Target, PTS system fructose-like EIIB component 1 from Escherichia coli O157:H7: MSKKLIALCACPMGLAHTFMAAQALEEAAVEAGYEVKIETQGADGIQNRLTAQDIAEATIIIHSVAVTPEDNERFESRDVYEITLQDAIKNAAGIIKEIEEMIASEQQ

Starting binder: SSNFSREFLETFAATLIKFAKAIIEDLDRLKKTASKEEEEREKKELFEDFGLLLRRFVAKVEAFLN

Co-folded model of the target and the binder:
Amino acid sequence: MSKKLIALCACPMGLAHTFMAAQALEEAAVEAGYEVKIETQGADGIQNRLTAQDIAEATIIIHSVAVTPEDNERFESRDVYEITLQDAIKNAAGIIKEIEEMIASEQQ
Amino acid sequence: SSNFSREFLETFAATLIKFAKAIIEDLDRLKKTASKEEEEREKKELFEDFGLLLRRFVAKVEAFLN
């Protein structure tokens, strides 16, 4: 059974924390058994852009952001779990577990 | 248990290089646009977060050895 986690990490002020948050989320999501795709919006602009298909197929959508993402209307029909970049860097695995528990309780 | 592989080591090396380059670019930008106080605060945070990510890598290596 394949499950997909997507995320968007955004900070227009710099690159490093955006990349660190993306890496932390990717590692935690892979360890939790997800197929993963993560878009970054840093000082270099948008990288690895999430498509409409990615957004439709995802089980979990996380925004790890310091600002409202560019082109945010892509997500208006989906539930998005919003965290800070520091949340992702410090506790990506715990956050994914909490989201999984919330989803499981909603499907009862 | 996980196995070390060439792919793991290559991915880790690329990640470290990417982080180091990103930190350098951020510090250069801060030097141009931020106060000295802001620059030192952001520098400390950047290195603390980088250290945290390095600690996680060490933990993966140690798990492989045990």
């Amino acid at each position: 059974m394949s499950k997909k986690l997507i995320a968007l990490c955004a900070c227009p002020m710099g690159l490093a924390h955006t990349f660190m948050a993306a890496q932390a989320l990717e590692e935690a999501a892979v360890e939790a058994g997800y197929e993963v795709k993560i878009e970054t919006q840093g000082a270099d602009g948008i990288q690895n852009r999430l498509t409409a298909q990615d957004i439709a197929e995802a089980t979990i959508i996380i925004h790890s952001v310091a600002v409202t993402p560019e082109d945010n209307e892509r997500f208006e029909s989906r539930d998005v779990y919003e965290i800070t970049l520091q949340d992702a860097i410090k506790n990506a695995a715990g956050i994914i577990k909490e989201i999984e528990e919330m989803i499981a309780s909603e499907q009862q | 248990s996980s196995n070390f592989s060439r792919e793991f080591l290559e991915t880790f090396a690329a990640t470290l290089i990417k982080f180091a380059k990103a930190i350098i670019e951020d510090l250069d930008r801060l030097k141009k646009t931020a106060s000295k106080e802001e620059e030192e605060r952001e520098k400390k945070e950047l290195f603390e977060d980088f250290g945290l990510l390095l600690r996680r890598f060490v933990a993966k290596v140690e798990a492989f050895l045990n």

All structures and binding effects here are computed predictions, not measurements.

## Design 1

Problem: Binder A22 rests against target L15, A16 and F19, and binder I23 against target M20. Would A22F+I23L outcompete the starting binder?

Solution: No, it is predicted to lose. F22 keeps the same partners, while L23 leaves target M20 and only grazes A16, probably weakening the hydrophobic fit.

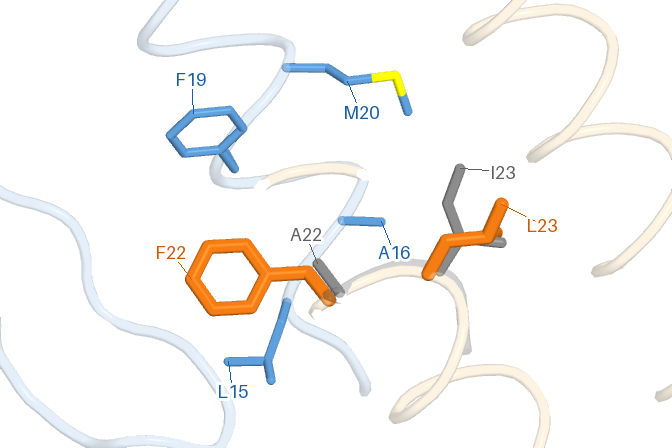
A22F+I23L, with old side chains gray, new ones orange, and target L15, A16, F19 and M20 blue. These views use one predicted model apiece and draw its polar contacts as dashes; the description keeps to bonds found in a majority of the models.

## Design 2

Problem: Binder F19 touches target F19, M20 and Q23; E25 touches target L15; L52 touches target I89 and K90. Is binding better or worse after F19I+E25K+L52I?

Solution: Far better, by prediction, and this becomes the parent sequence. I19 retains target F19 and M20, K25 skims target L15, and I52 retains target K90. Binder F4 and F8 gain contacts among target E27, V30 and E31, so the first helix may sit better, though no single mutation can be credited.

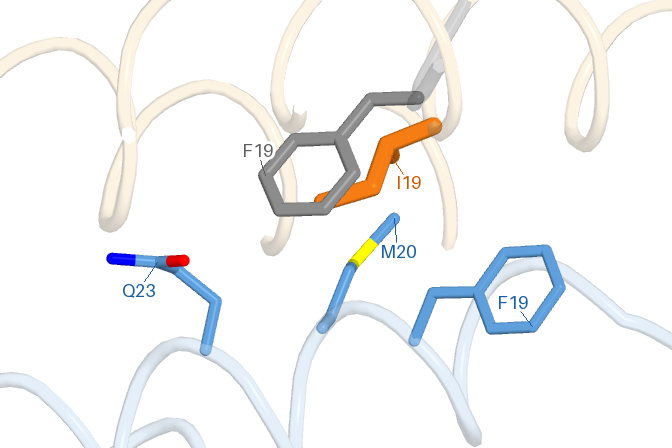
F19I beside target F19, M20 and Q23.

## Design 3

Problem: Binder F4 lies against target V30 and E31, L46 meets target H17, and K60 pairs with target E27. Does binding drop after F4I+L46M+K60Y?

Solution: Yes, predicted binding drops slightly. M46 keeps target H17 and Y60 lies against target E27 and E31, but I4 hardly reaches the target, which may explain the dip.

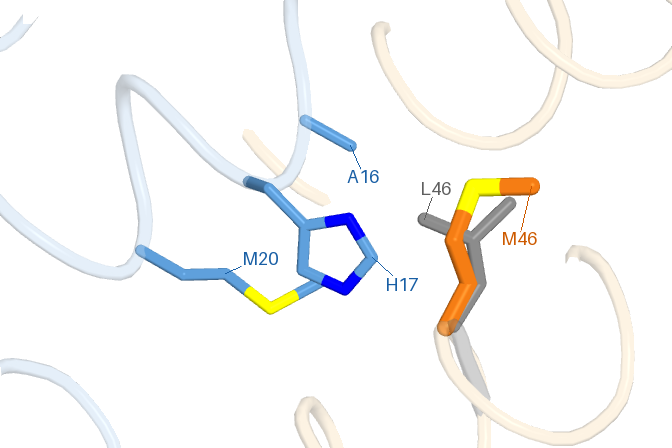
L46M beside target A16, H17 and M20.

## Design 4

Problem: Binder K18 touches target F19, L46 touches target H17, and R56 bonds with target E27 and the I89 backbone. Would K18Y+L46H+R56K outcompete the parent sequence?

Solution: No, it is expected to lose heavily. Y18 adds a hydrogen bond to target D44 and H46 keeps its partner, but K56 makes only glancing contacts. Lysine probably cannot bridge two sites as arginine's broad tip does.

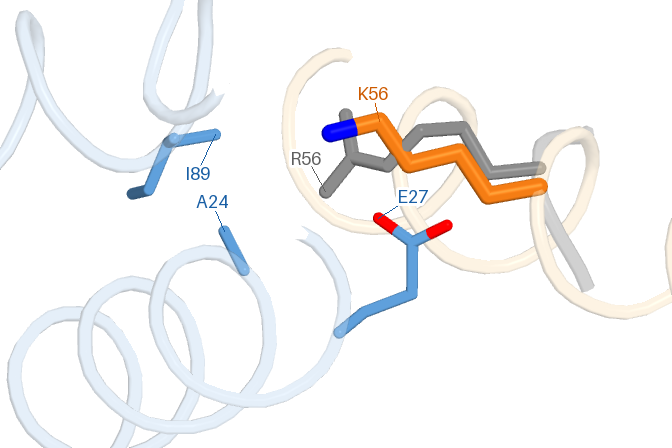
R56K beside target A24, E27 and I89.

## Design 5

Problem: Binder D26 hydrogen-bonds to the target backbone at L15 and A16, while R56 links target E27 and I89. Is binding better or worse after D26I+R56K?

Solution: Far worse, in the model. K56 keeps the salt bridge to target E27, but both positions lose their backbone bonds, a likely cause. Isoleucine has no side-chain oxygen to accept them.

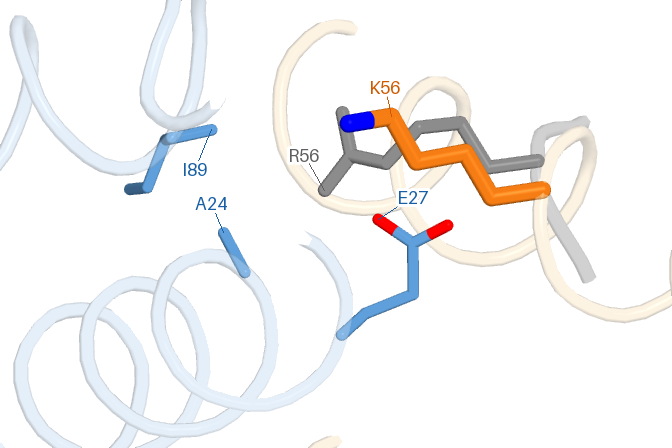
R56K near target A24, E27 and I89.

## Design 6

Problem: Binder F4 covers target V30 and E31; I19 covers target F19 and M20; A22 covers target L15, A16 and F19. Does binding fall after F4R+I19M+A22F?

Solution: Yes, predicted binding falls sharply. M19 adds target Q23 and F22 keeps its neighbours, but R4 comes free and binder F8 loses target E27 and V30. Lost aromatic packing and crowding at binder position 22 may both contribute.

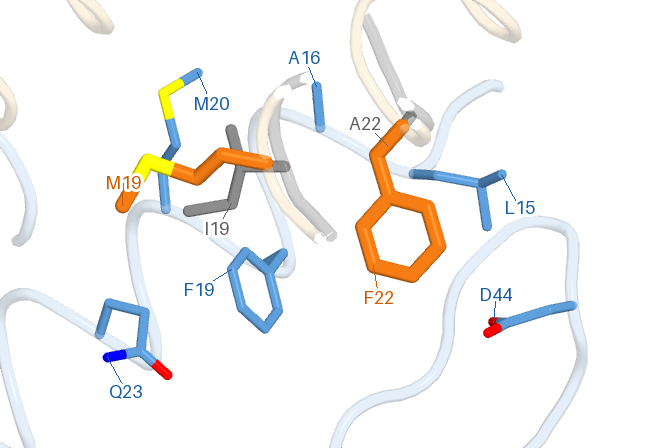
I19M+A22F among target L15, A16, F19, M20, Q23 and D44.

## Design 7

Problem: Binder S1 has no stable partner, F4 meets target V30 and E31, and F12 meets target Q23 and E27. Would S1R+F4A+F12R beat the parent sequence?

Solution: No, it is predicted to lose. R12 forms a salt bridge with target E27, but R1 and A4 hold nothing, and binder F8 loses its packing. One charge pair seemingly cannot replace those rings' contacts.

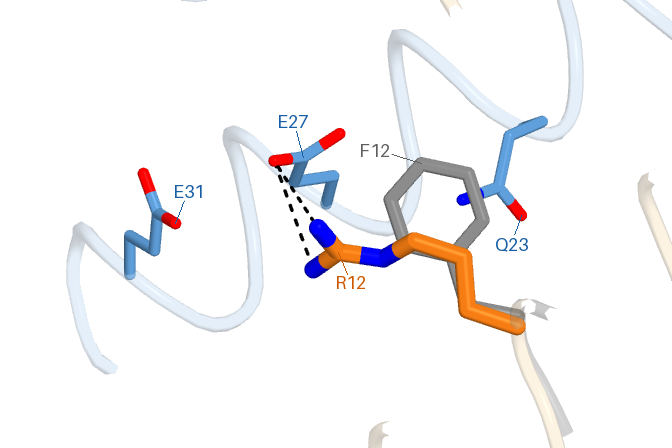
F12R beside target Q23, E27 and E31.

## Design 8

Problem: Binder I23 touches target M20, D26 bonds to the backbone of target L15 and A16, and R56 holds target E27 and I89. Is binding better or worse after I23W+D26I+R56A?

Solution: Far worse, by prediction. The binder cannot be placed reliably, so its contacts are unknown. Removing two polar anchors while adding bulk is a plausible cause.

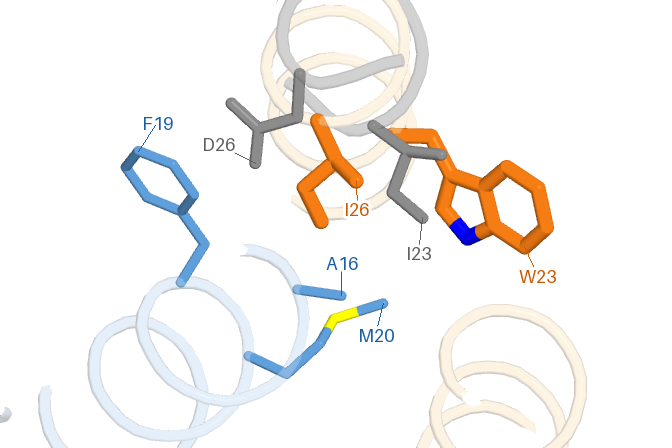
I23W+D26I near target A16, F19 and M20, with the old binder overlaid on the new pose.

## Design 9

Problem: Binder F4 rests on target V30 and E31, and D26 sits against target G14 while bonding to L15 and A16. Does binding weaken after F4I+D26E?

Solution: Yes, modelled binding weakens. I4 keeps only target E31, and E26 merely brushes target G14. Glutamate preserves the charge but is probably too long for the backbone bonds.

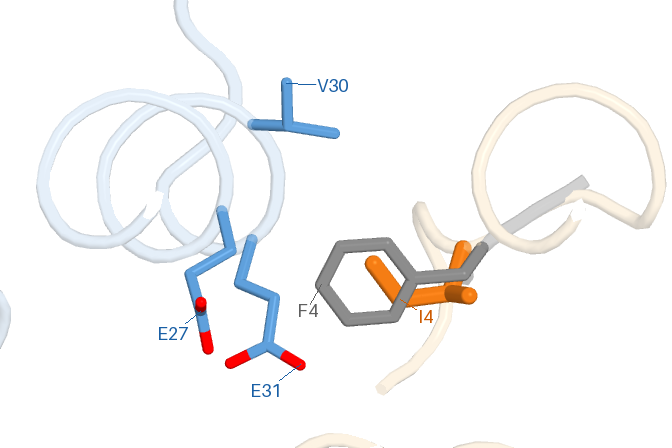
F4I beside target E27, V30 and E31.

## Design 10

Problem: Binder F12 lies on target Q23 and E27, and I52 on target K90. Would F12T+I52L outcompete the parent sequence?

Solution: Yes, by a slight predicted margin, and it becomes the parent sequence. T12 hydrogen-bonds to target Q23, perhaps suiting this polar patch, and L52 keeps target K90. Binder R56 trades its salt bridge for a bond to the target K90 backbone.

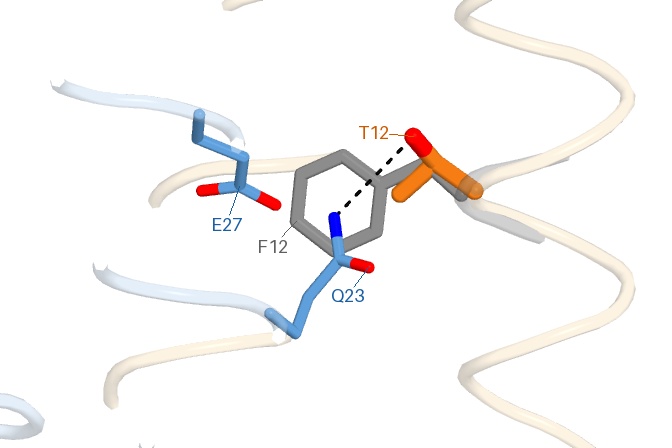
F12T beside target Q23 and E27.

## Design 11

Problem: Binder F4 contacts target E27, V30 and E31; E45 contacts target H17 and Q86; L53 contacts target M20 and Q23. Is binding better or worse after F4Y+E45T+L53N?

Solution: Worse, in the model. Y4 hydrogen-bonds to target E31 but leaves V30, T45 scarcely reaches its partners, and N53 bonds to the target M20 backbone. The new bonds may not repay the lost nonpolar packing.

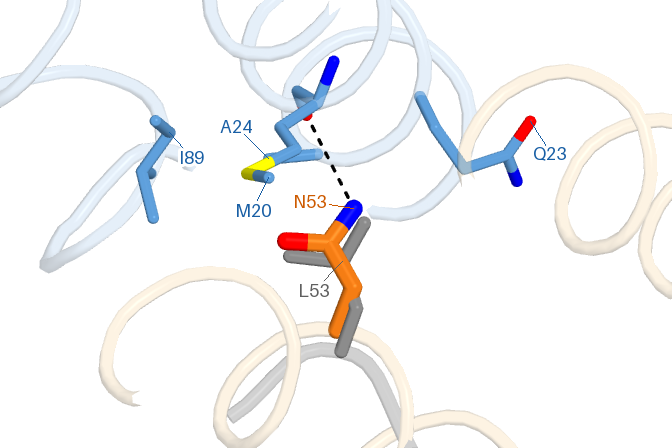
L53N beside target M20, Q23, A24 and I89.

## Design 12

Problem: Binder T12 bonds to target Q23, R29 bonds to the target M13 backbone, and A22 nestles among target L15, A16 and F19. Does binding decline after T12H+A22Y+R29I?

Solution: Yes, a large decline is predicted. H12 bonds to target Q23 and E27, and Y22 keeps its neighbours, but I29 disengages and binder F4 loses target V30 and E31. Tyrosine's bulk may shift the helix.

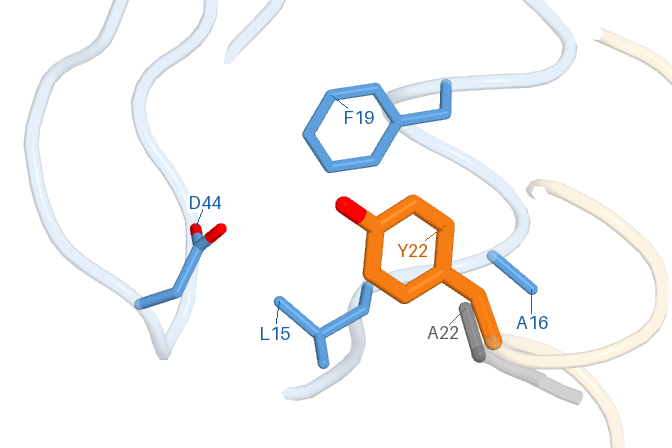
A22Y beside target L15, A16, F19 and D44.

## Design 13

Problem: Binder T15 touches target Q23, while T33 has no lasting contact. Would T15N+T33E beat the parent sequence?

Solution: Plausibly not; they are predicted to be evenly matched, and the parent sequence stays. N15 hydrogen-bonds to target Q23, apparently a fair exchange for packing, and binder E33 remains unengaged.

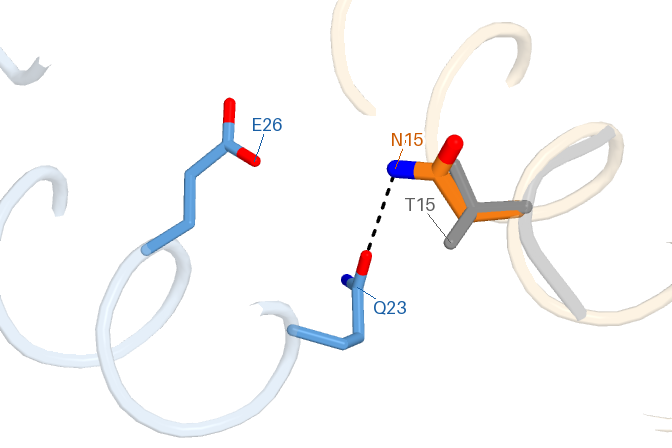
T15N beside target Q23 and E26.

## Design 14

Problem: Binder T11 has no steady partner, while E45 touches target H17 and bonds to Q86. Is binding better or worse after T11K+E45S?

Solution: Slightly better, by prediction, making this the parent sequence. K11 forms a salt bridge with target E26, and S45 hydrogen-bonds to target H17. Either pairing could supply the gain.

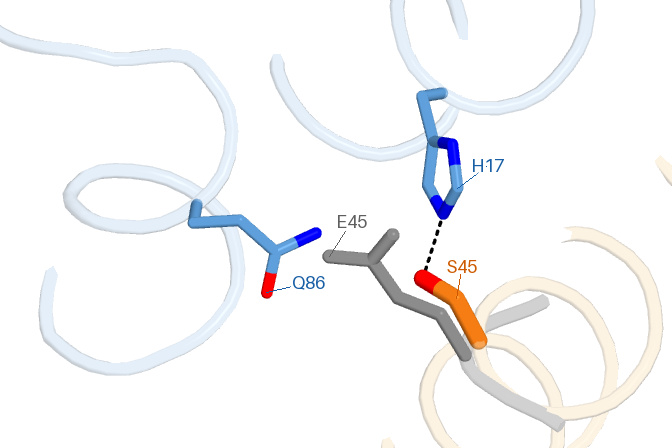
E45S beside target H17 and Q86.

## Design 15

Problem: Binder L52 rests on target I89 and K90, and K60 forms a salt bridge with target E27. Does binding go down after L52I+K60N?

Solution: No, predicted binding stays level, and the parent sequence is kept. I52 retains only target K90 and N60 just skims target E27, suggesting that the lost contacts matter little.

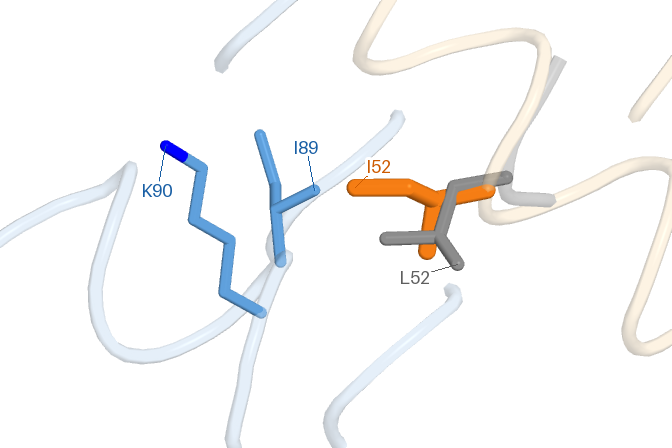
L52I beside target I89 and K90.

## Design 16

Problem: Binder S2 grazes target E31, R29 bonds to the target M13 backbone, and K60 pairs with target E27. Would S2N+R29S+K60S outcompete the parent sequence?

Solution: Plausibly not; the prediction is about even, so the parent sequence stands. N2 still grazes target E31, and both new serines lose contact. These peripheral bonds may be worth little against competing water.

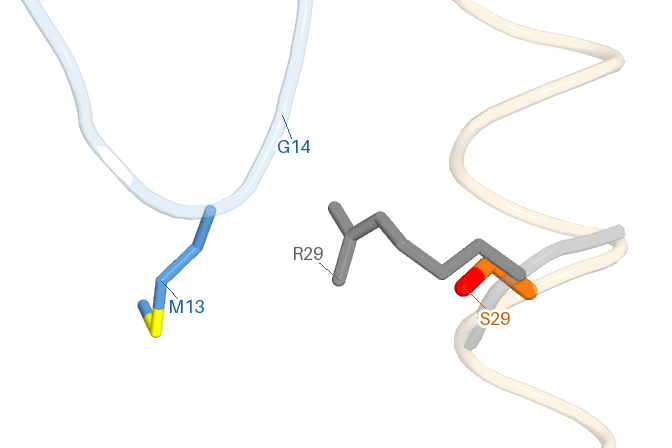
R29S beside target M13 and G14.

## Design 17

Problem: Binder F8 covers target E26, E27 and V30, and A22 meets target L15, A16 and F19. Is binding better or worse after F8E+A22Y?

Solution: Worse, in the model. Y22 adds a hydrogen bond to target D44, but E8 loses contact. The target's glutamates probably repel it, and tyrosine may crowd its site.

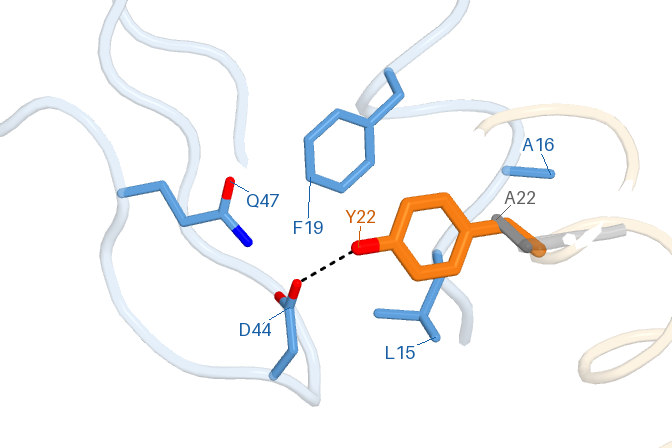
A22Y among target L15, A16, F19, D44 and Q47.

## What the predictions favor

The best design carries T11K+F12T+F19I+E25K+E45S and is predicted to bind far better than the start: SSNFSREFLEKTAATLIKIAKAIIKDLDRLKKTASKEEEEREKKSLFEDFGLLLRRFVAKVEAFLN

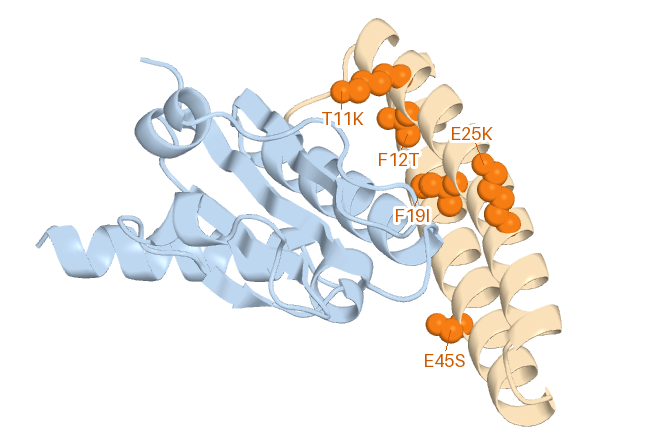
The final complex, with the target pale blue, the binder pale orange and side chains that differ from the start as orange spheres.

Because mutations came in groups, each position's role is inferred. The predictions favor a compact hydrophobic centre, with binder I19, A22, I23 and L53 covering target L15, A16, F19 and M20. They also favor phenylalanines at binder positions 4 and 8 around target V30, aspartate at 26 for the target L15 and A16 backbone, and arginine at 56 for the target I89 and K90 backbone.

Binder K11, T12 and S45 accompany small predicted gains through polar pairing with target E26, Q23 and H17. Binder D49 bonds to target H17 and Q86 but is never varied, while binder positions 15, 29, 52 and 60 tolerate some change.

On the binder, the predictions argue against an aromatic ring at 22, against giving up F4 or F8, and against replacing D26 or R56, even with a residue of the same charge.